Mutating a nanobody against a bacterial YbjN domain-containing protein

The target is a bacterial YbjN domain-containing protein, with this sequence: MSEKKQTDIELIISYLKHLNIDDQETQKAPNIWVVRQNDADIYIIVAGGFVILQSKIMDVPKANTPTLYRKILELNDNIQESLGAAFGVNKNNEVILKMLRPTKTLSLNDFTYYLTSIAYVADKQIKALKTRFAS

The starting nanobody, numbered sequentially rather than by an antibody scheme, is: EVQLVESGGGLVQTGDSLRLSCAASGSIPGIYAMAWFRQAPGKQRELVARVYLGNSTKYADFAKVRFTISRDTAKQTVYLQMSSLRPEDTAVYYCAVKHGDDDYWGQGTQVTVSS

Computed backbone of the complex, before any changes:
Amino acid sequence: MSEKKQTDIELIISYLKHLNIDDQETQKAPNIWVVRQNDADIYIIVAGGFVILQSKIMDVPKANTPTLYRKILELNDNIQESLGAAFGVNKNNEVILKMLRPTKTLSLNDFTYYLTSIAYVADKQIKALKTRFAS
Amino acid sequence: EVQLVESGGGLVQTGDSLRLSCAASGSIPGIYAMAWFRQAPGKQRELVARVYLGNSTKYADFAKVRFTISRDTAKQTVYLQMSSLRPEDTAVYYCAVKHGDDDYWGQGTQVTVSS
Repeated sequence: MSEKKQTDIELIISYLKHLNIDDQETQKAPNIWVVRQNDADIYIIVAGGFVILQSKIMDVPKANTPTLYRKILELNDNIQESLGAAFGVNKNNEVILKMLRPTKTLSLNDFTYYLTSIAYVADKQIKALKTRFAS
Repeated sequence: EVQLVESGGGLVQTGDSLRLSCAASGSIPGIYAMAWFRQAPGKQRELVARVYLGNSTKYADFAKVRFTISRDTAKQTVYLQMSSLRPEDTAVYYCAVKHGDDDYWGQGTQVTVSS
């Protein structure tokens, strides 16, 4: 494990402790933590001098797919709804909400802002999009 | 700036239940903990319960069995379910949030428990 990667892991651990998040119970791999917030699981991933925050919103359903894709594009365009994260569809046909930030200047306040933002958006849109599209 | 609006207080009898609510508005990103405090006449304000991002909780000893804190992140609302209320629970209950380096407080809601 590179010295930079280990330093970034220790940075995230220190931030989770300040937020009263149990870093050992949430840790799923040396560089990965999962924080559950209501309906959302927020993955925190340290790699390559970056932190990635991501959450699965839903599986892409078999019907109404163009309407869903239009809606997630509209959410991305609305800064108040996306708060700096981006919705996308991955190779496993999952709607994913994702944010990437460099660790070099990542303060506790920045990390707290990013983590709380993605947790809010993810929880809100899991409820809203599943209600509209998952049946 | 975060604004907090408490509701659910009132006059009840010993043994009753109450549910307090507190909705946060304004600068919502950055709120990582929400809490209830209480202050009885002539006493210092004391923590009742706090819930953090990721749902870890802290309770005062008097609240551990009888009170439950919960949070709805999509609504940015914190709840305090109080059961088996006693006259010593009479106090003004305050909602508080931690937002970055700052603490924000509501105006308080009165809970009065009669015998």

Nothing here is measured in an experiment; all structures and effects on binding are computational predictions.

The first mutant is Gly30Asn, in the nanobody's CDR1 loop, where the glycine backbone makes a hydrogen bond to the target's Thr116. The mutation is predicted to destabilize the complex severely. The mutant cannot be placed reliably on the target, so there are no new contacts to interpret. A backbone that lies this close to a helix probably leaves little room for a side chain. The starting sequence remains the working design.

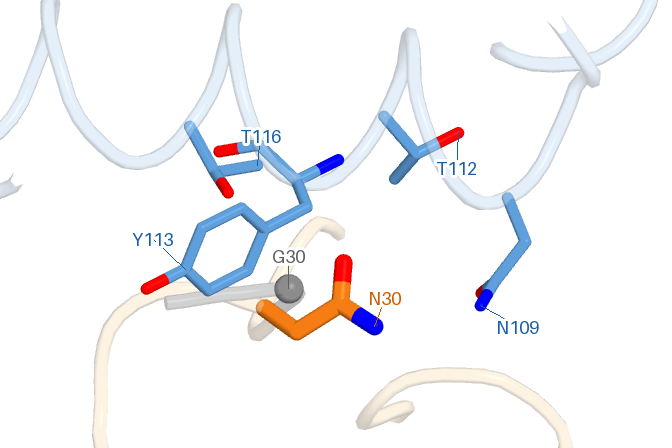
Gly30Asn beside Asn109, Thr112, Tyr113 and Thr116, with the old side chain in gray, the new one in orange and target residues in blue. Dashes in these pictures mark polar contacts in a single prediction; a bond that most other predictions lack is treated as absent in the text.

Ile31Thr/Ser56Gly alters CDR1 and CDR2 together. Ile31 only grazes the target's Thr116, while Ser56 hydrogen-bonds to the target's Asn20, including its backbone. This mutant is predicted to bind more weakly and is set aside. Thr31 stays marginal, and Gly56 makes no lasting contact. In the nanobody's framework, Arg71 and Thr73 lose their backbone hydrogen bonds to the target's Asn38, and Thr73 comes away from the target's Asp123. Removing the serine hydroxyl is a plausible cause, although the two mutations cannot be judged separately.

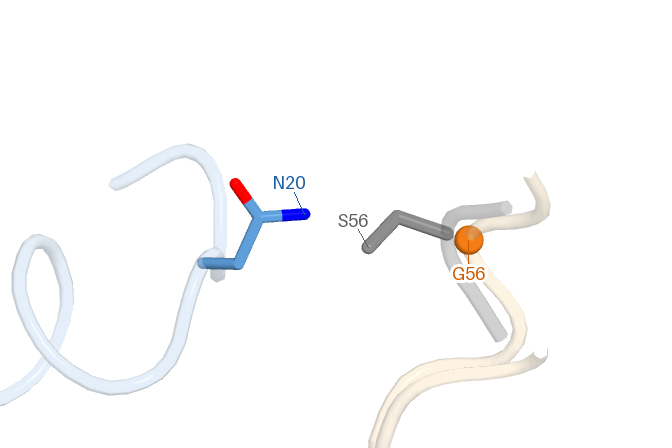
Ser56Gly and the target's Asn20.

In Leu53Ile, a CDR2 leucine that rests against the target's Gln37 and Leu115 is replaced by its isomer. Binding is predicted to improve, and Ile53 enters the working design. The new side chain keeps the contact with Leu115 and trades Gln37 for the target's Thr116. Isoleucine has the same size as leucine but branches closer to the backbone, so the likely gain is a better fit of nonpolar atoms against the target's helix.

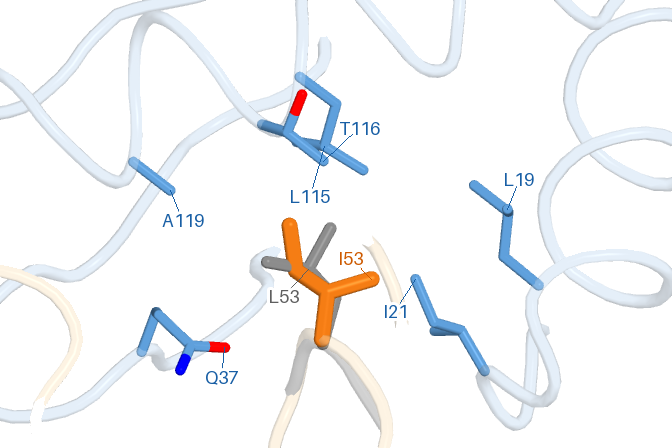
Leu53Ile among the target's Leu19, Ile21, Gln37, Leu115, Thr116 and Ala119.

Gly30Arg puts a long, positively charged side chain on the CDR1 residue whose backbone bonds to the target's Thr116. A large loss of binding is predicted, so the glycine stays. Arg30 lies against the target's Tyr113, but the bond to Thr116 is gone. Framework residues Arg71 and Thr73 also give up their backbone bonds to the target's Asn38, and Thr73 loses the target's Asp123. These distant losses suggest that making room for the arginine shifts the whole nanobody.

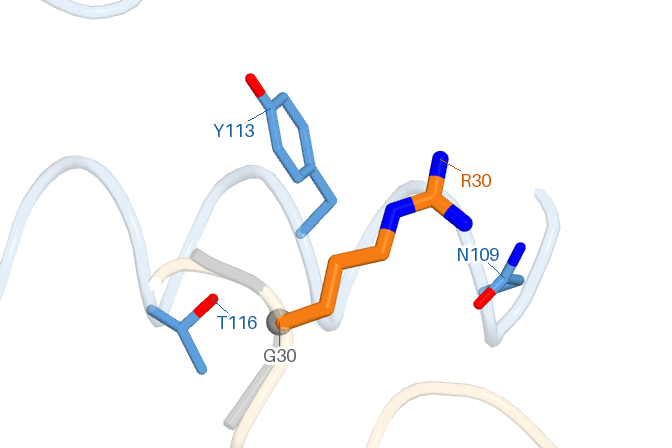
Gly30Arg with the target's Asn109, Tyr113 and Thr116.

Next comes Gly54Tyr/Asn55Lys, in CDR2. The backbone of Gly54 hydrogen-bonds to the target's Gln37, and Asn55 brushes the target's Arg36, Gln37 and Asn38. The pair is predicted to destabilize the complex greatly and is dropped. No dependable binding arrangement emerges. The tyrosine may crowd a close backbone contact, and the lysine may be repelled by Arg36, but this mutant cannot distinguish those possibilities.

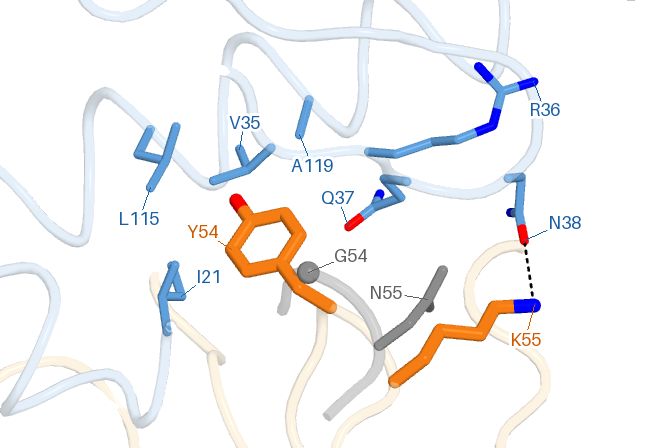
Gly54Tyr/Asn55Lys near the target's Ile21, Val35, Arg36, Gln37, Asn38, Leu115 and Ala119.

Asp101Ser shortens a CDR3 side chain that hydrogen-bonds to the target's Asn109, and removes its charge. Predicted binding is essentially unchanged, and the working design keeps Asp101. Ser101 has no persistent contact with the target, so the original bond seems to be worth little. That is common for exposed polar groups, which can bond to water about as well as to each other.

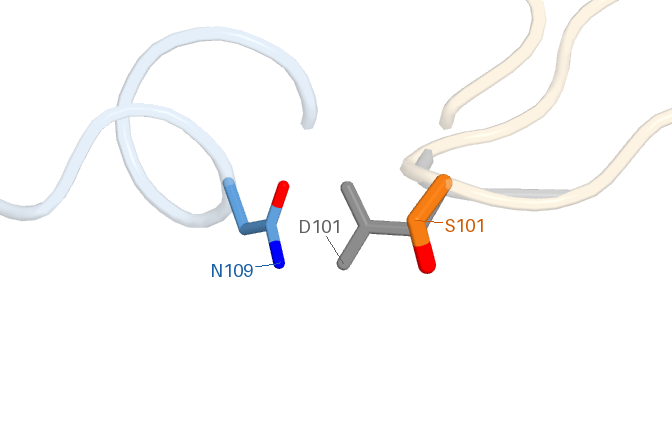
Asp101Ser and the target's Asn109.

Gly54Ala adds just a methyl group to the CDR2 residue whose backbone bonds to the target's Gln37. The mutant is predicted to bind far more weakly and is not kept. Ala54 touches the target's Ile21, but the Gln37 bond disappears. So do the backbone bonds from the nanobody's Arg71 and Thr73 to the target's Asn38, along with the contact between Thr73 and the target's Tyr120. Position 54 probably needs the small size or backbone freedom of glycine, which would also account for the earlier tyrosine mutant.

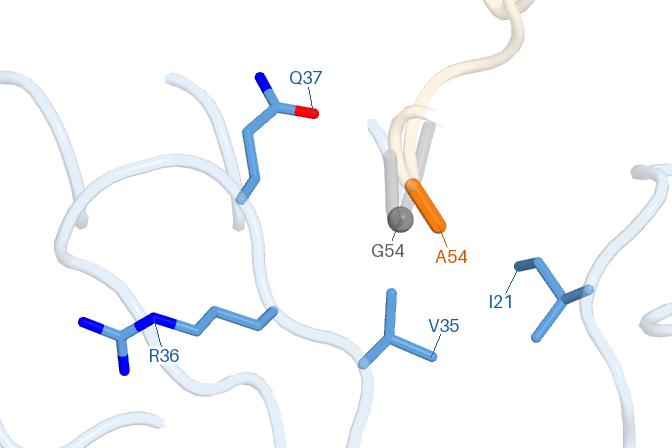
Gly54Ala beside the target's Ile21, Val35, Arg36 and Gln37.

Tyr52Phe/Ile53Phe places two phenylalanines side by side in CDR2. Before the change, Tyr52 leans on the target's Asn20, and Ile53 on the target's Leu115 and Thr116. Together the mutations are predicted to impair binding badly, and neither is carried forward. Phe52 still meets Asn20, while Phe53 spreads across the target's Ile21, Val35, Gln37, Leu115, Thr116 and Ala119. Meanwhile, the nanobody's Thr73 loses its backbone bond to the target's Asn38, and its Ala74 lifts off the target's Asp123 and Lys124. The larger ring may wedge the framework away, though loss of the tyrosine hydroxyl could also matter. More contacts at one residue need not make a better interface.

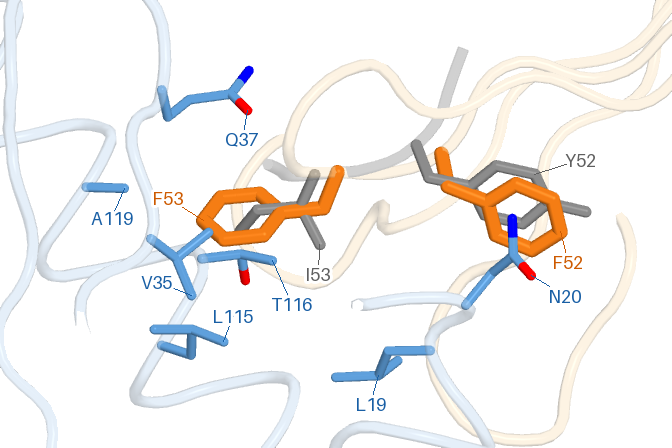
Tyr52Phe/Ile53Phe with the target's Leu19, Asn20, Val35, Gln37, Leu115, Thr116 and Ala119.

Gly100Tyr introduces an aromatic ring in CDR3, where the glycine makes only glancing contact with the target's Asn109. This is predicted to stabilize the complex, and Tyr100 joins Ile53 in the working design. The tyrosine settles against the target's Asn109, Thr112 and Tyr113, while the nanobody's Pro29 loses a contact with the target's Leu83. Unlike Gly30 and Gly54, this glycine has no backbone bond to the target to preserve and appears to have free space beside it. The ring probably helps by covering helix surface that was going unused.

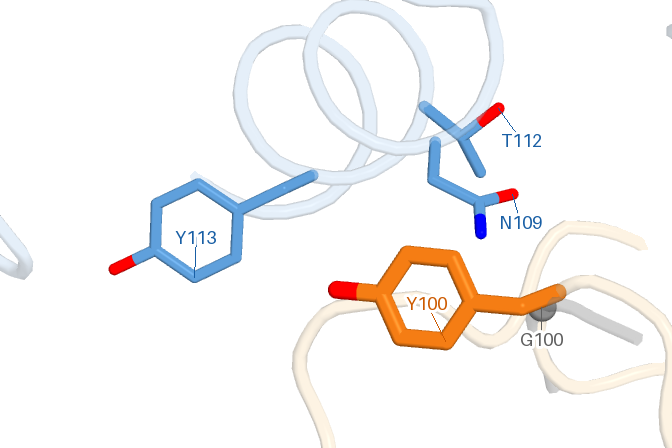
Gly100Tyr and the target's Asn109, Thr112 and Tyr113.

Gly30Ser/Tyr32Phe adds a small polar side chain at one CDR1 position and removes a hydroxyl at another. Gly30 supplies the backbone bond to the target's Thr116, and Tyr32 sits against the target's Leu19 and Thr112. The prediction is for much weaker binding, so the working design is unchanged. The mutant has no reliable modelled position on the target. Crowding at residue 30 would agree with the asparagine and arginine mutants, but a contribution from Phe32 cannot be excluded.

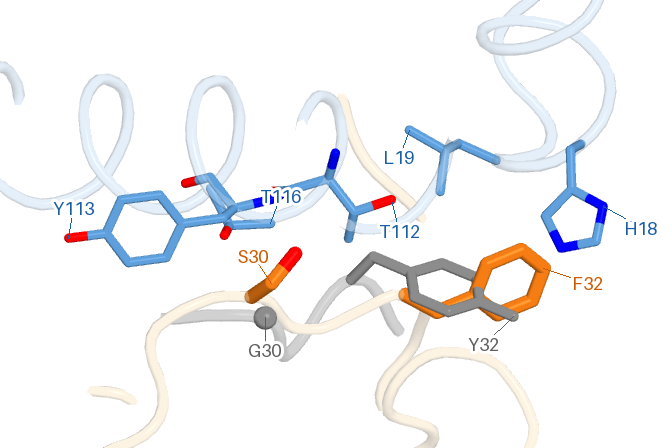
Gly30Ser/Tyr32Phe overlaid on the working design's pose, with the target's His18, Leu19, Thr112, Tyr113 and Thr116.

Ser56Asn exchanges a hydroxyl for a larger amide at the CDR2 residue that hydrogen-bonds to the target's Asn20. It is predicted to destabilize the complex sharply, and Ser56 is retained. No trustworthy structure of the complex results. Asparagine can both donate and accept hydrogen bonds, and without contacts to inspect, the reason for so large an effect is unclear.

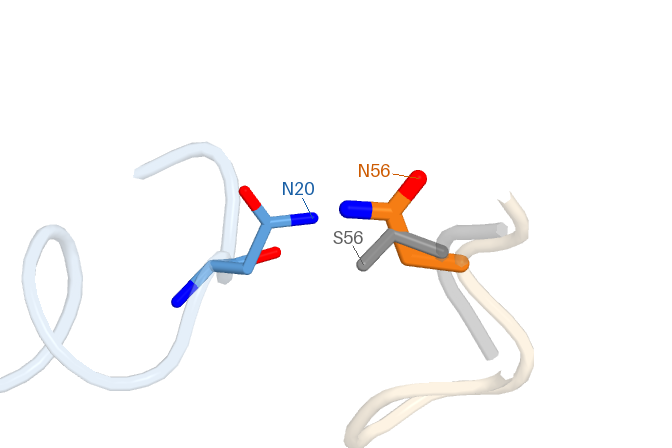
Ser56Asn overlaid on the working design's pose, next to the target's Asn20.

Pro29Ala/Ser56Asn combines that mutation with one in CDR1. Pro29 lies against the target's Tyr113, and Ser56 bonds to the target's Asn20. This mutant is predicted to bind more tightly, and both mutations enter the working design. Ala29 keeps the Tyr113 contact, Asn56 hydrogen-bonds to the backbone of Asn20, and the nanobody's Ile28 gains a contact with the target's Tyr120.

The only difference from the previous mutant is Ala29, so that mutation accounts for the turnaround when Asn56 is present. Removing the rigid proline may let CDR1 settle along the helix, as the new Ile28 contact suggests. Pro29Ala is never tested with Ser56, so it remains unknown whether Asn56 helps or is merely tolerated.

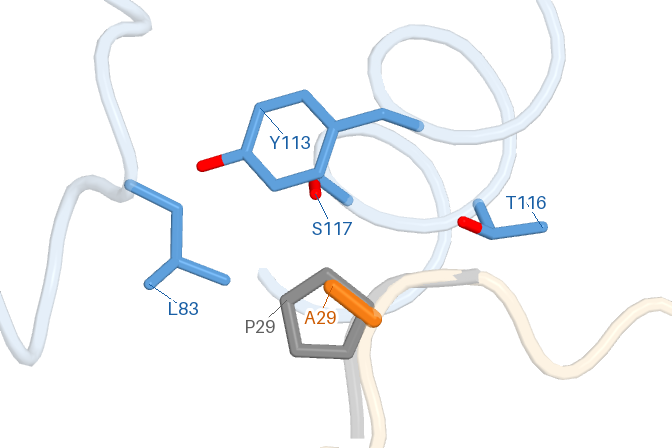
Pro29Ala with the target's Leu83, Tyr113, Thr116 and Ser117.

Gly30Met/Tyr32Lys brings two long, flexible side chains into CDR1. They replace the glycine that bonds to the target's Thr116 and the ring that covers the target's Leu19 and Thr112. Binding is predicted to be heavily impaired, and the pair is discarded. The mutant finds no convincing placement on the target. Methionine may crowd the helix, and a charged lysine is probably a poor substitute for a ring beside a leucine, but their effects are not separated here.

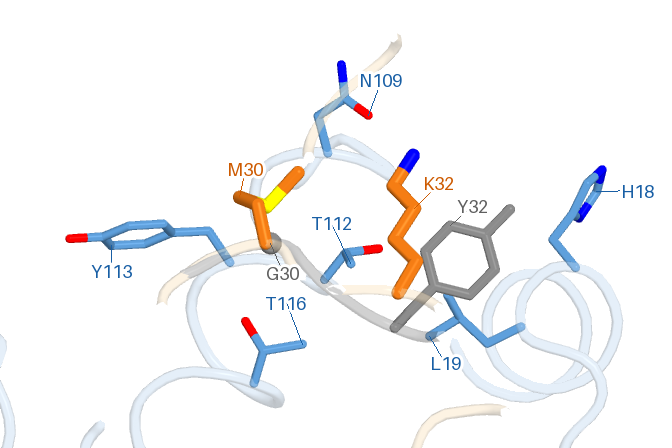
Gly30Met/Tyr32Lys near the target's His18, Leu19, Asn109, Thr112, Tyr113 and Thr116.

Tyr100Gly restores the original CDR3 residue, removing the ring that lies on the target's Asn109, Thr112 and Tyr113. The reversion is predicted to impair binding, so Tyr100 stays. Gly100 is left with only a faint contact to Asn109. This supports the idea that the ring earns its place by covering the helix, and that it still does so with Ala29 and Asn56 present.

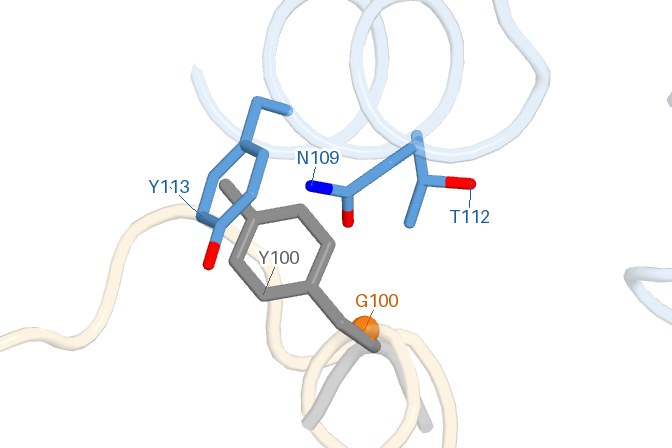
Tyr100Gly and the target's Asn109, Thr112 and Tyr113.

Asp101Leu makes the neighboring CDR3 residue nonpolar. In the current working design, Asp101 only skims the target's Asn109. The leucine mutant is predicted to bind much more weakly and is not adopted. Leu101 has the same marginal contact, so the contacts do not explain the loss. Since serine was tolerated in an earlier design, this position may simply prefer a small or polar residue to an exposed hydrophobic one.

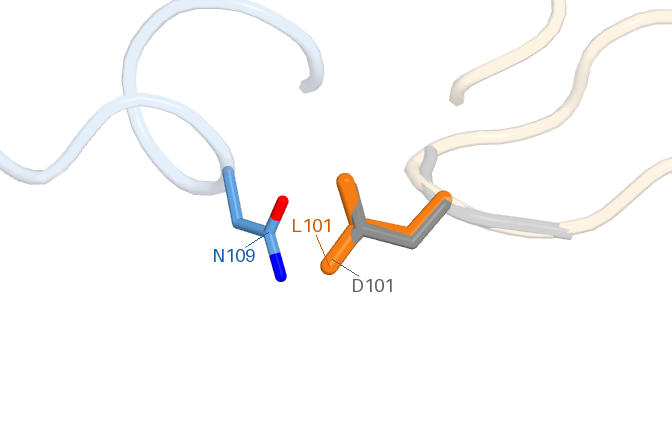
Asp101Leu and the target's Asn109.

The best design overall carries Pro29Ala/Leu53Ile/Ser56Asn/Gly100Tyr. It is predicted to bind far more tightly than the starting nanobody, and its interface is modelled with confidence.

Its sequence is: EVQLVESGGGLVQTGDSLRLSCAASGSIAGIYAMAWFRQAPGKQRELVARVYIGNNTKYADFAKVRFTISRDTAKQTVYLQMSSLRPEDTAVYYCAVKHYDDDYWGQGTQVTVSS

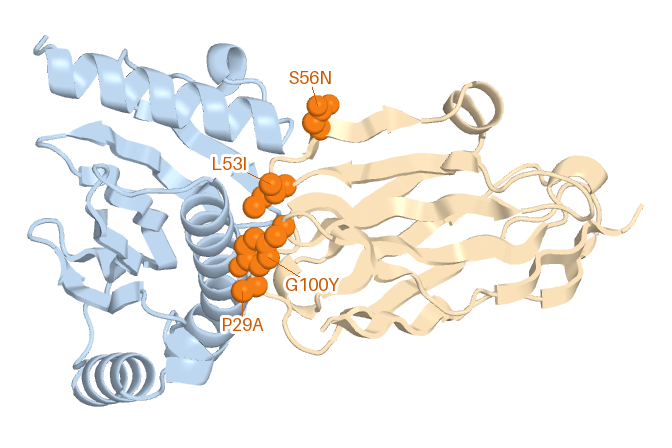
The whole final complex, with the target in pale blue, the nanobody in pale orange and the side chains that differ from the start as orange spheres.

Against this target, the predictions favor close backbone contacts flanked by well-fitted side chains. The nanobody's Gly30 and Gly54 bond through their backbones to the target's Thr116 and Gln37, and every mutant that replaces either is predicted to bind far more weakly. Position 53 suits isoleucine, which in the final design meets the target's Ile21, Leu115 and Thr116. Position 100 suits a tyrosine lying over the target's Asn109, Thr112 and Tyr113. Position 56 appears to want a polar group that reaches the target's Asn20, with asparagine favored only alongside Ala29. Tyr32, on the target's Leu19 and Thr112, and Tyr52, on its Asn20, are best kept, although neither is tested alone.

The framework also carries part of the interface. Arg71, Thr73, Ala74 and Gln76 together engage the target's Gln37, Asn38, Tyr120, Asp123 and Lys124, and several mutants with weaker predicted binding lose some of this patch. The predictions argue against side chains at positions 30 and 54, paired phenylalanines at 52 and 53, leucine at 101, and local gains in contact that come at the expense of the framework's hydrogen bonds.